Designing a minibinder against a Rhodospirillaceae glycosyltransferase 2-like protein

A binder for this site has to cover nonpolar side chains while satisfying the charged groups and loop backbone that lie among them. Burying a greasy surface is usually favorable, but stripping water from a polar group costs energy unless a new partner takes its place. The target is a glycosyltransferase 2-like domain-containing protein from a Rhodospirillaceae bacterium, and the binder is a 66-residue miniprotein that meets it with two helices.

Target sequence: MKLSVLICTLEKRKTLFKILKAELDRQVYECDVEILYECDEGQMSIGAKRNKLLNRAKGEYVCFVDDDDWVDAEYIRIILKALESDPDCVHIIGIMNTDGFYHKRFEHSMRHGSYFEQFGIFYRPPNHLNPIRSSIAKQFRFPELNHGEDTDWALQIRNSGLIITEETTDKPIYHYRYSSVK

Starting binder: KKKKKGKELTKEEKEEIRELLEFIIQQAESIFREYEENGGKVTDDEFEIMFGPLVMALRLLFEILN

Every structure and every change in binding described here comes from computer prediction, with nothing measured at the bench. Each step makes one swap in the binder and is compared with the parent sequence, meaning the best design up to that point.

Step 1. E46S shortens a helix 2 glutamate that lies against target I95 and forms a salt bridge with target R105. Predicted binding is essentially unchanged, and the parent sequence stays. The serine still touches I95 and now hydrogen-bonds to target H103, which may make up for the missing salt bridge.

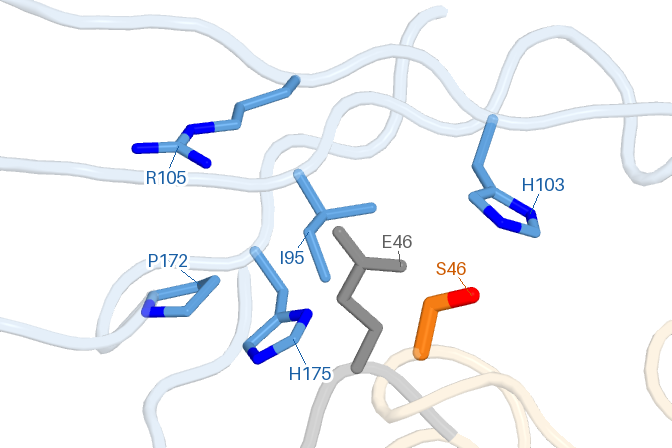
E46S beside target I95, H103 and R105, with the old side chain in gray, the new one in orange and target residues in blue. These views use one predicted model apiece and draw its polar contacts as dashes; a bond that most other predictions lack is treated as absent in the text.

Step 2. E34H replaces a helix 1 glutamate that hydrogen-bonds to both the backbone and the side chain of target H103. The swap makes little difference to predicted binding and is not kept. The histidine only grazes target G100, F101 and H103, while binder D45 takes over from E46 as the partner of target R105. The glutamate's hydrogen bonds apparently bring little net gain.

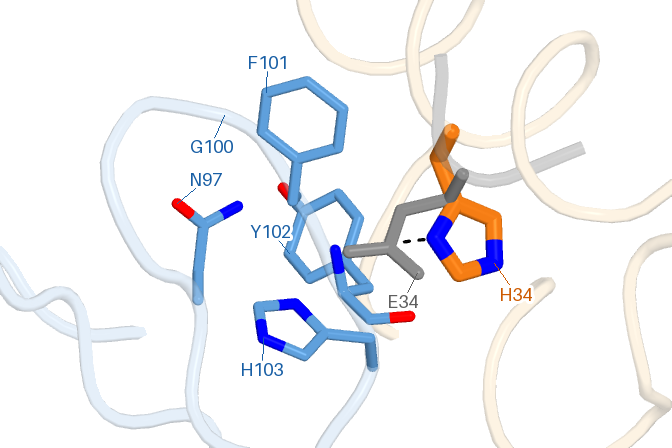
E34H with target G100, F101 and H103.

Step 3. G52W puts the largest side chain on helix 2, where glycine makes only glancing contact with target W70. Predicted binding is weaker, so the glycine remains. The tryptophan rests on target E23, W70 and A73 and hydrogen-bonds to E23, but binder Q27 loses its hydrogen bond to target R177. Added bulk here may disturb how the rest of the binder sits.

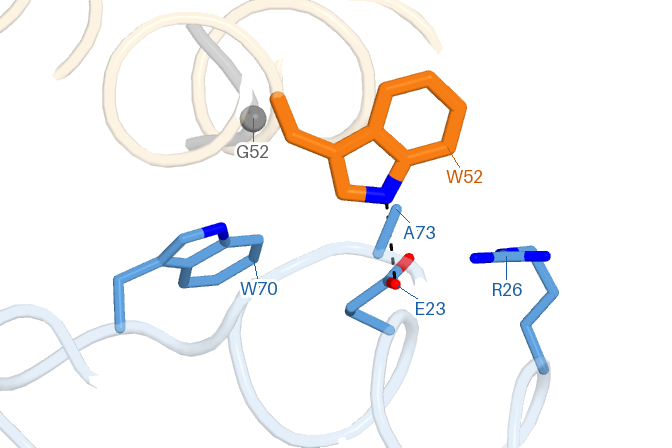
G52W with target E23, W70 and A73.

Step 4. E12D trims a helix 1 glutamate that is salt-bridged to target K14. Predicted binding holds level, and the parent sequence is retained. The aspartate finds no lasting partner on the target. The bridge probably contributes little, as is common for ion pairs exposed to water.

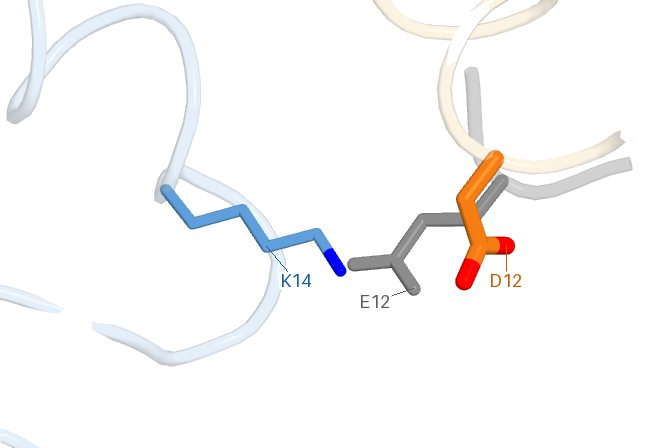
E12D with target K14.

Step 5. E46Q removes the charge but keeps the length of the glutamate that touches target I95 and pairs with target R105. The result is weaker predicted binding, and the swap is dropped. Glutamine just brushes target I95 and Y102, and the hydrogen bond from binder Q27 to target R177 disappears. Charge alone cannot be the explanation, since serine is tolerated. More likely, glutamine gives up the salt bridge without gaining serine's bond to target H103.

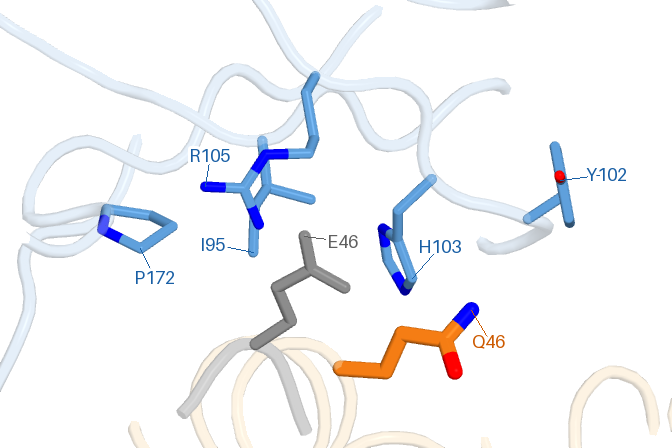
E46Q with target I95, Y102 and R105.

Step 6. M56Y changes a helix 2 methionine nestled among target I19, A22, E23 and W70. Predicted binding becomes much weaker, and methionine stays. Tyrosine touches the same residues and even adds hydrogen bonds to target E23 and R26, though binder A57 loses contact with target I19. The contacts do not fully explain so large a drop, but a rigid ring may fit poorly where a flexible chain can adapt.

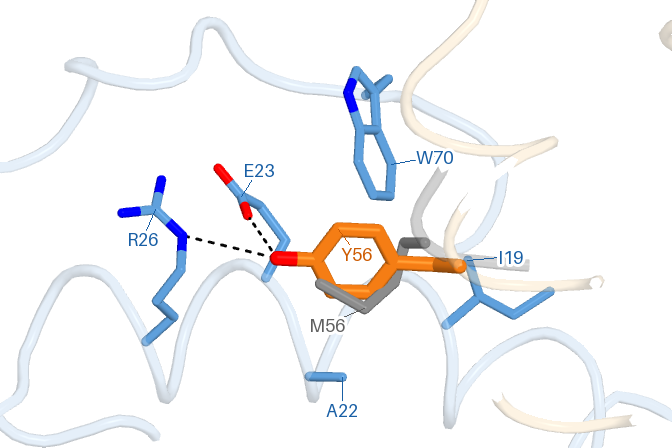
M56Y with target I19, A22, E23, R26 and W70.

Step 7. E46H tries an imidazole ring in place of the glutamate that contacts target I95 and R105. There is no clear change in predicted binding, so the parent sequence stands. The histidine leans on target H103 and hydrogen-bonds to it, and binder D45 picks up the salt bridge to R105. Taken together, the variants suggest that position 46 needs a polar partner, and that either R105 or H103 will serve.

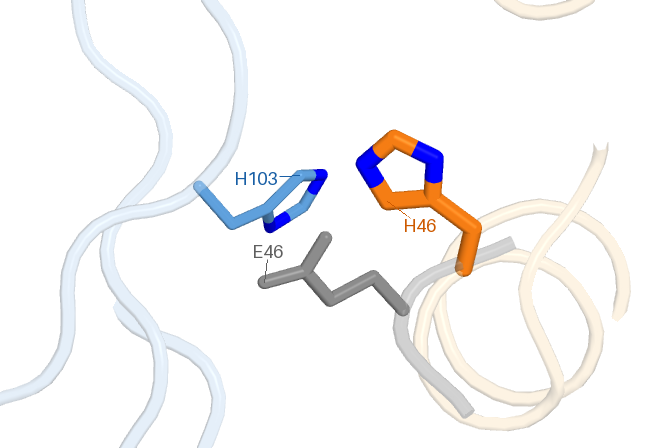
E46H with target H103, with the old binder laid onto the new pose.

Step 8. A57L enlarges a helix 2 alanine that sits against target I19. Predicted binding is far weaker, and the swap is discarded. The modelled complex has no reliable arrangement, so no new contacts can be read from it. Plausibly, the surfaces meet too closely here to admit a leucine.

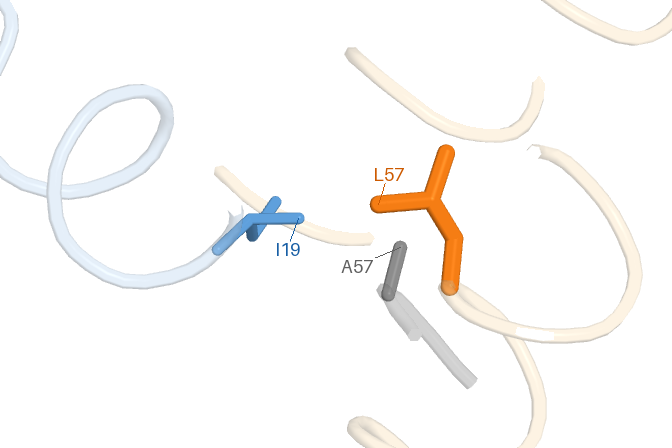
A57L with target I19.

Step 9. E34N substitutes a shorter, neutral amide for the glutamate bonded to the backbone and side chain of target H103. Predicted binding is stronger, and this design becomes the parent sequence. The asparagine hydrogen-bonds to the backbone of target G100 instead. An amide can donate to a backbone carbonyl, as a carboxylate cannot, and it is cheaper to remove from water. Histidine brings no gain at this position, so the fit of the amide seems to matter beyond the loss of charge.

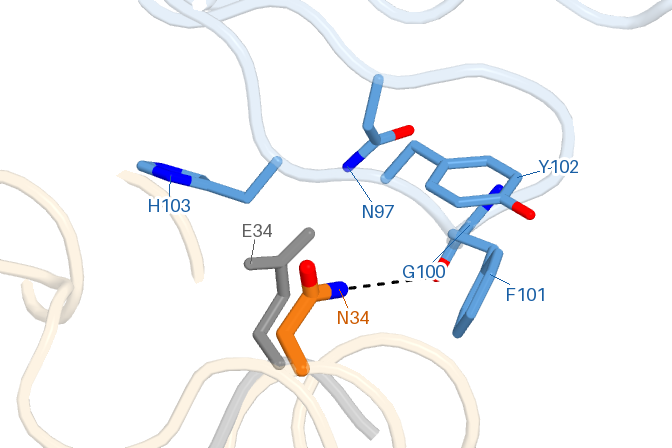
E34N with target G100, F101 and H103.

Step 10. M50K introduces a positive charge on helix 2, where methionine lies against target H103 and H175. This weakens predicted binding and is not carried forward. The lysine leaves both histidines and hydrogen-bonds to the backbone of target G100, while binder N34 loses its own bond there. The salt bridge from binder E46 to target R105 also goes. Lysine appears to sacrifice nonpolar contact only to compete for a partner that is already taken.

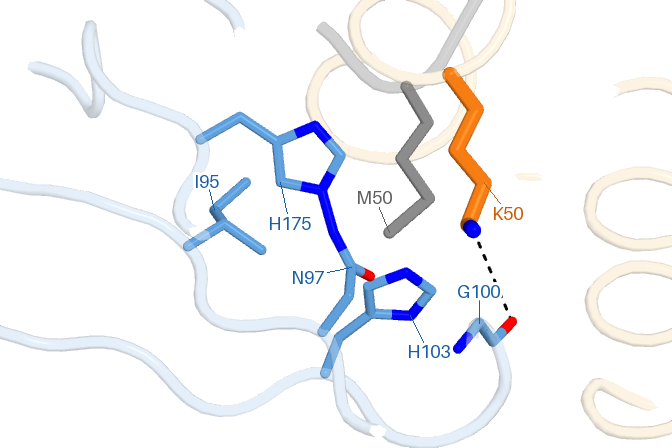
M50K with target G100, H103 and H175.

Step 11. S30L exchanges a helix 1 serine, hydrogen-bonded to the backbone of target G100, for a larger nonpolar residue. Predicted binding comes out weaker, so serine is kept. The leucine touches target D99 but cannot replace the hydrogen bond. The binder shifts on the target, and binder E46 loses its contacts with target I95 and R105. This loop probably prefers a small polar neighbor.

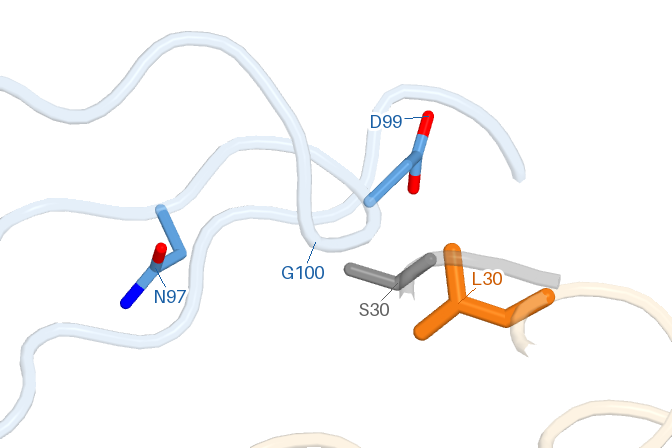
S30L with target D99 and G100.

Step 12. E16D shortens the helix 1 glutamate that forms a salt bridge with target K18. Predicted binding is weaker, leaving the parent sequence in place. The bridge survives, but the binder moves: its L20, Q27 and R33 lose contact with target T15, R177 and F101, respectively. A shorter side chain may be able to reach the lysine only by pulling the helix out of position.

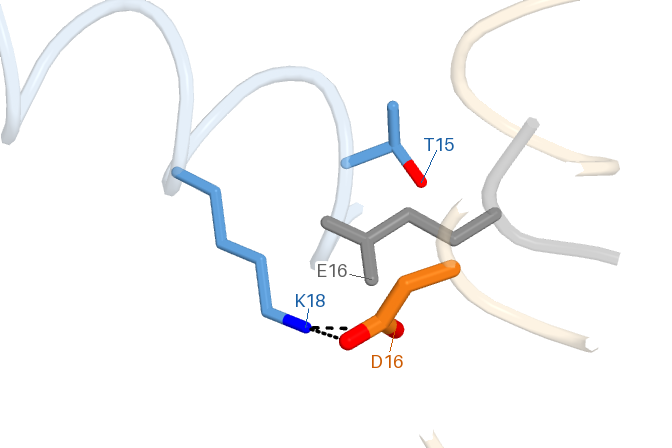
E16D with target T15 and K18.

Step 13. G52V places a compact, branched side chain at the glycine that skims target W70. Much weaker predicted binding follows, and the swap is set aside. Valine does contact W70, but the links from binder Q27 to target R177 and from binder E46 to target R105 both break. Since tryptophan is also unfavorable, there seems to be little room here. Valine's branching next to the backbone suits helices poorly, which may explain why the smaller residue costs more.

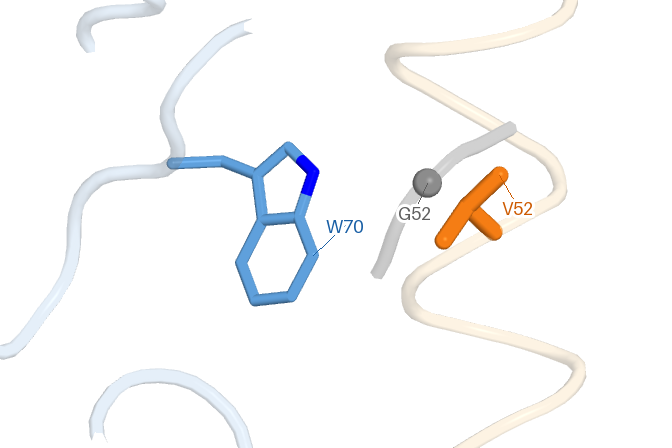
G52V with target W70.

Step 14. R33H alters a helix 1 arginine that rests on target F101. Predicted binding stays about the same, and the parent sequence keeps its arginine. Histidine lies on F101 too, suggesting that this contact needs a surface to set against the ring more than it needs a positive charge.

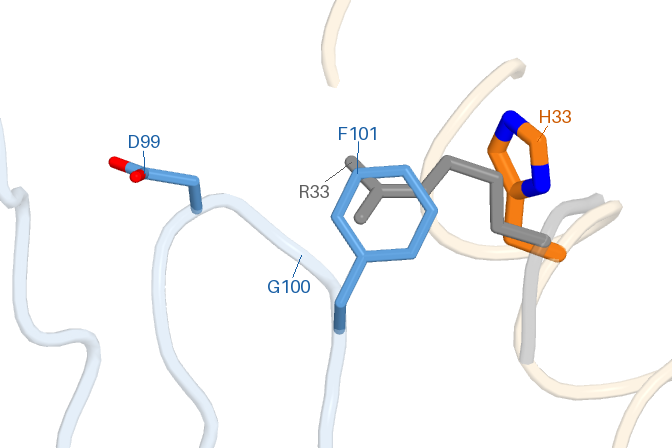
R33H with target F101.

Step 15. I49V takes a single carbon from a helix 2 isoleucine surrounded by target D72, I95, P172, I173 and H175. The prediction is for weaker binding, so isoleucine stays. Valine keeps only H175 from that group and picks up target W70. Binder E46 loses target I95 and R105, and binder D45 comes close to the like-charged target D72. The isoleucine's full length probably fills this hollow and keeps its neighbors aligned.

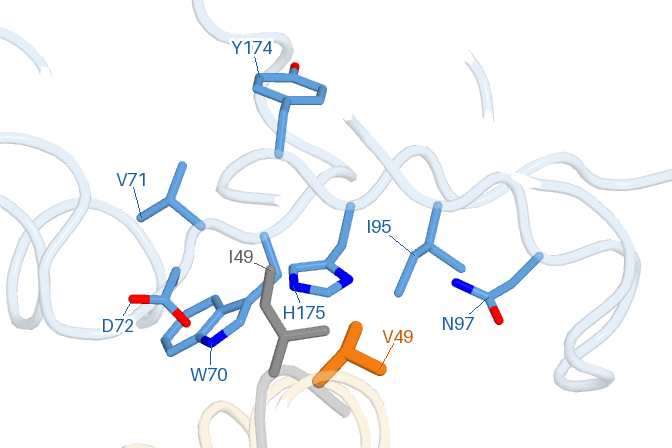
I49V with target W70, D72, I95 and H175.

Step 16. M56A cuts back the methionine that spans target I19, A22, E23 and W70. Predicted binding weakens, and the parent sequence is unchanged. Alanine reaches only W70, and binder I49 loses contact with target D72 and I173. With both tyrosine and alanine unfavorable, the position seems to need a side chain that is long but slender.

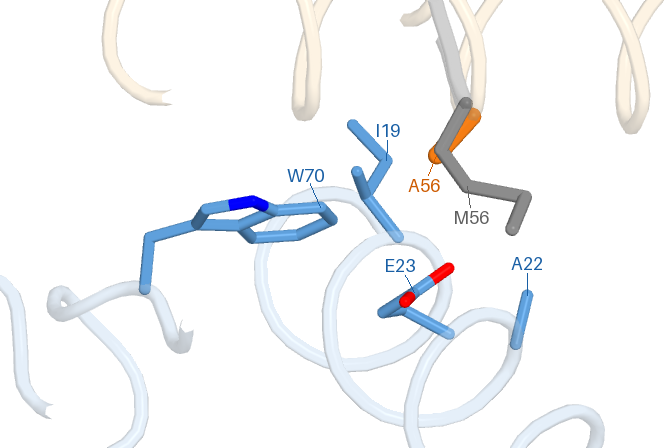
M56A with target I19, A22, E23 and W70.

Step 17. D45E lengthens a helix 2 aspartate that touches target K171. Predicted binding is stronger, and the swap joins E34N in the parent sequence. The glutamate still lies against K171, with no salt bridge. The new contacts arise elsewhere: binder N34 settles against target G100, and both N34 and binder E46 hydrogen-bond to target H103. The extra length, or glutamate's greater preference for helices, may let the binder seat itself better.

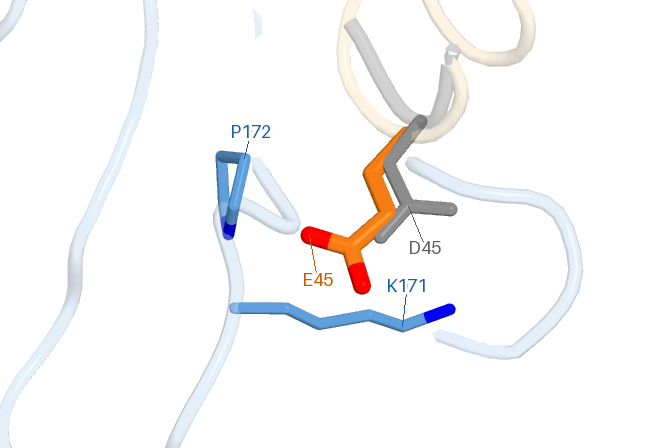
D45E with target K171 and P172.

The best design overall carries E34N and D45E. Its predicted binding is much stronger than that of the starting binder, and its interface is modelled with confidence.

Final binder: KKKKKGKELTKEEKEEIRELLEFIIQQAESIFRNYEENGGKVTDEEFEIMFGPLVMALRLLFEILN

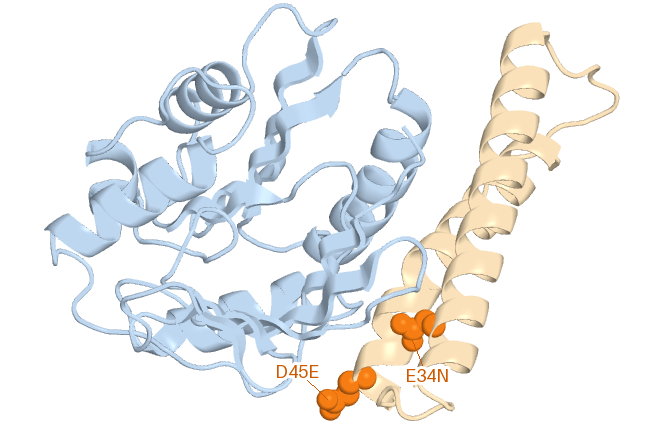
The whole final complex, with the target in pale blue, the binder in pale orange and the side chains that differ from the start as orange spheres.

The predictions favor a closely fitted nonpolar center. On the binder, that means isoleucine at 49 against target I95 and H175, methionine at 50 beside it, and methionine at 56 across target I19, A22, E23 and W70. Binder positions 52 and 57 do best left as glycine and alanine. Binder L20, F23 and L60 also cover target I19, although no swap tests them.

Around that center, the predictions favor polar side chains of the right reach. Binder S30 and N34 suit the backbone of target G100, and glutamate does better than aspartate at binder positions 16 and 45, near target K18 and K171. Binder position 46 should engage target R105 or H103, while 12 and 33 tolerate the swaps tried. The hydrogen bond from binder Q27 to target R177 looks worth preserving, since its loss accompanies several drops in predicted binding. The changes to avoid are added bulk at binder positions 30, 52, 56 and 57, trimming at 16, 49 or 56, glutamine at 46 and lysine at 50.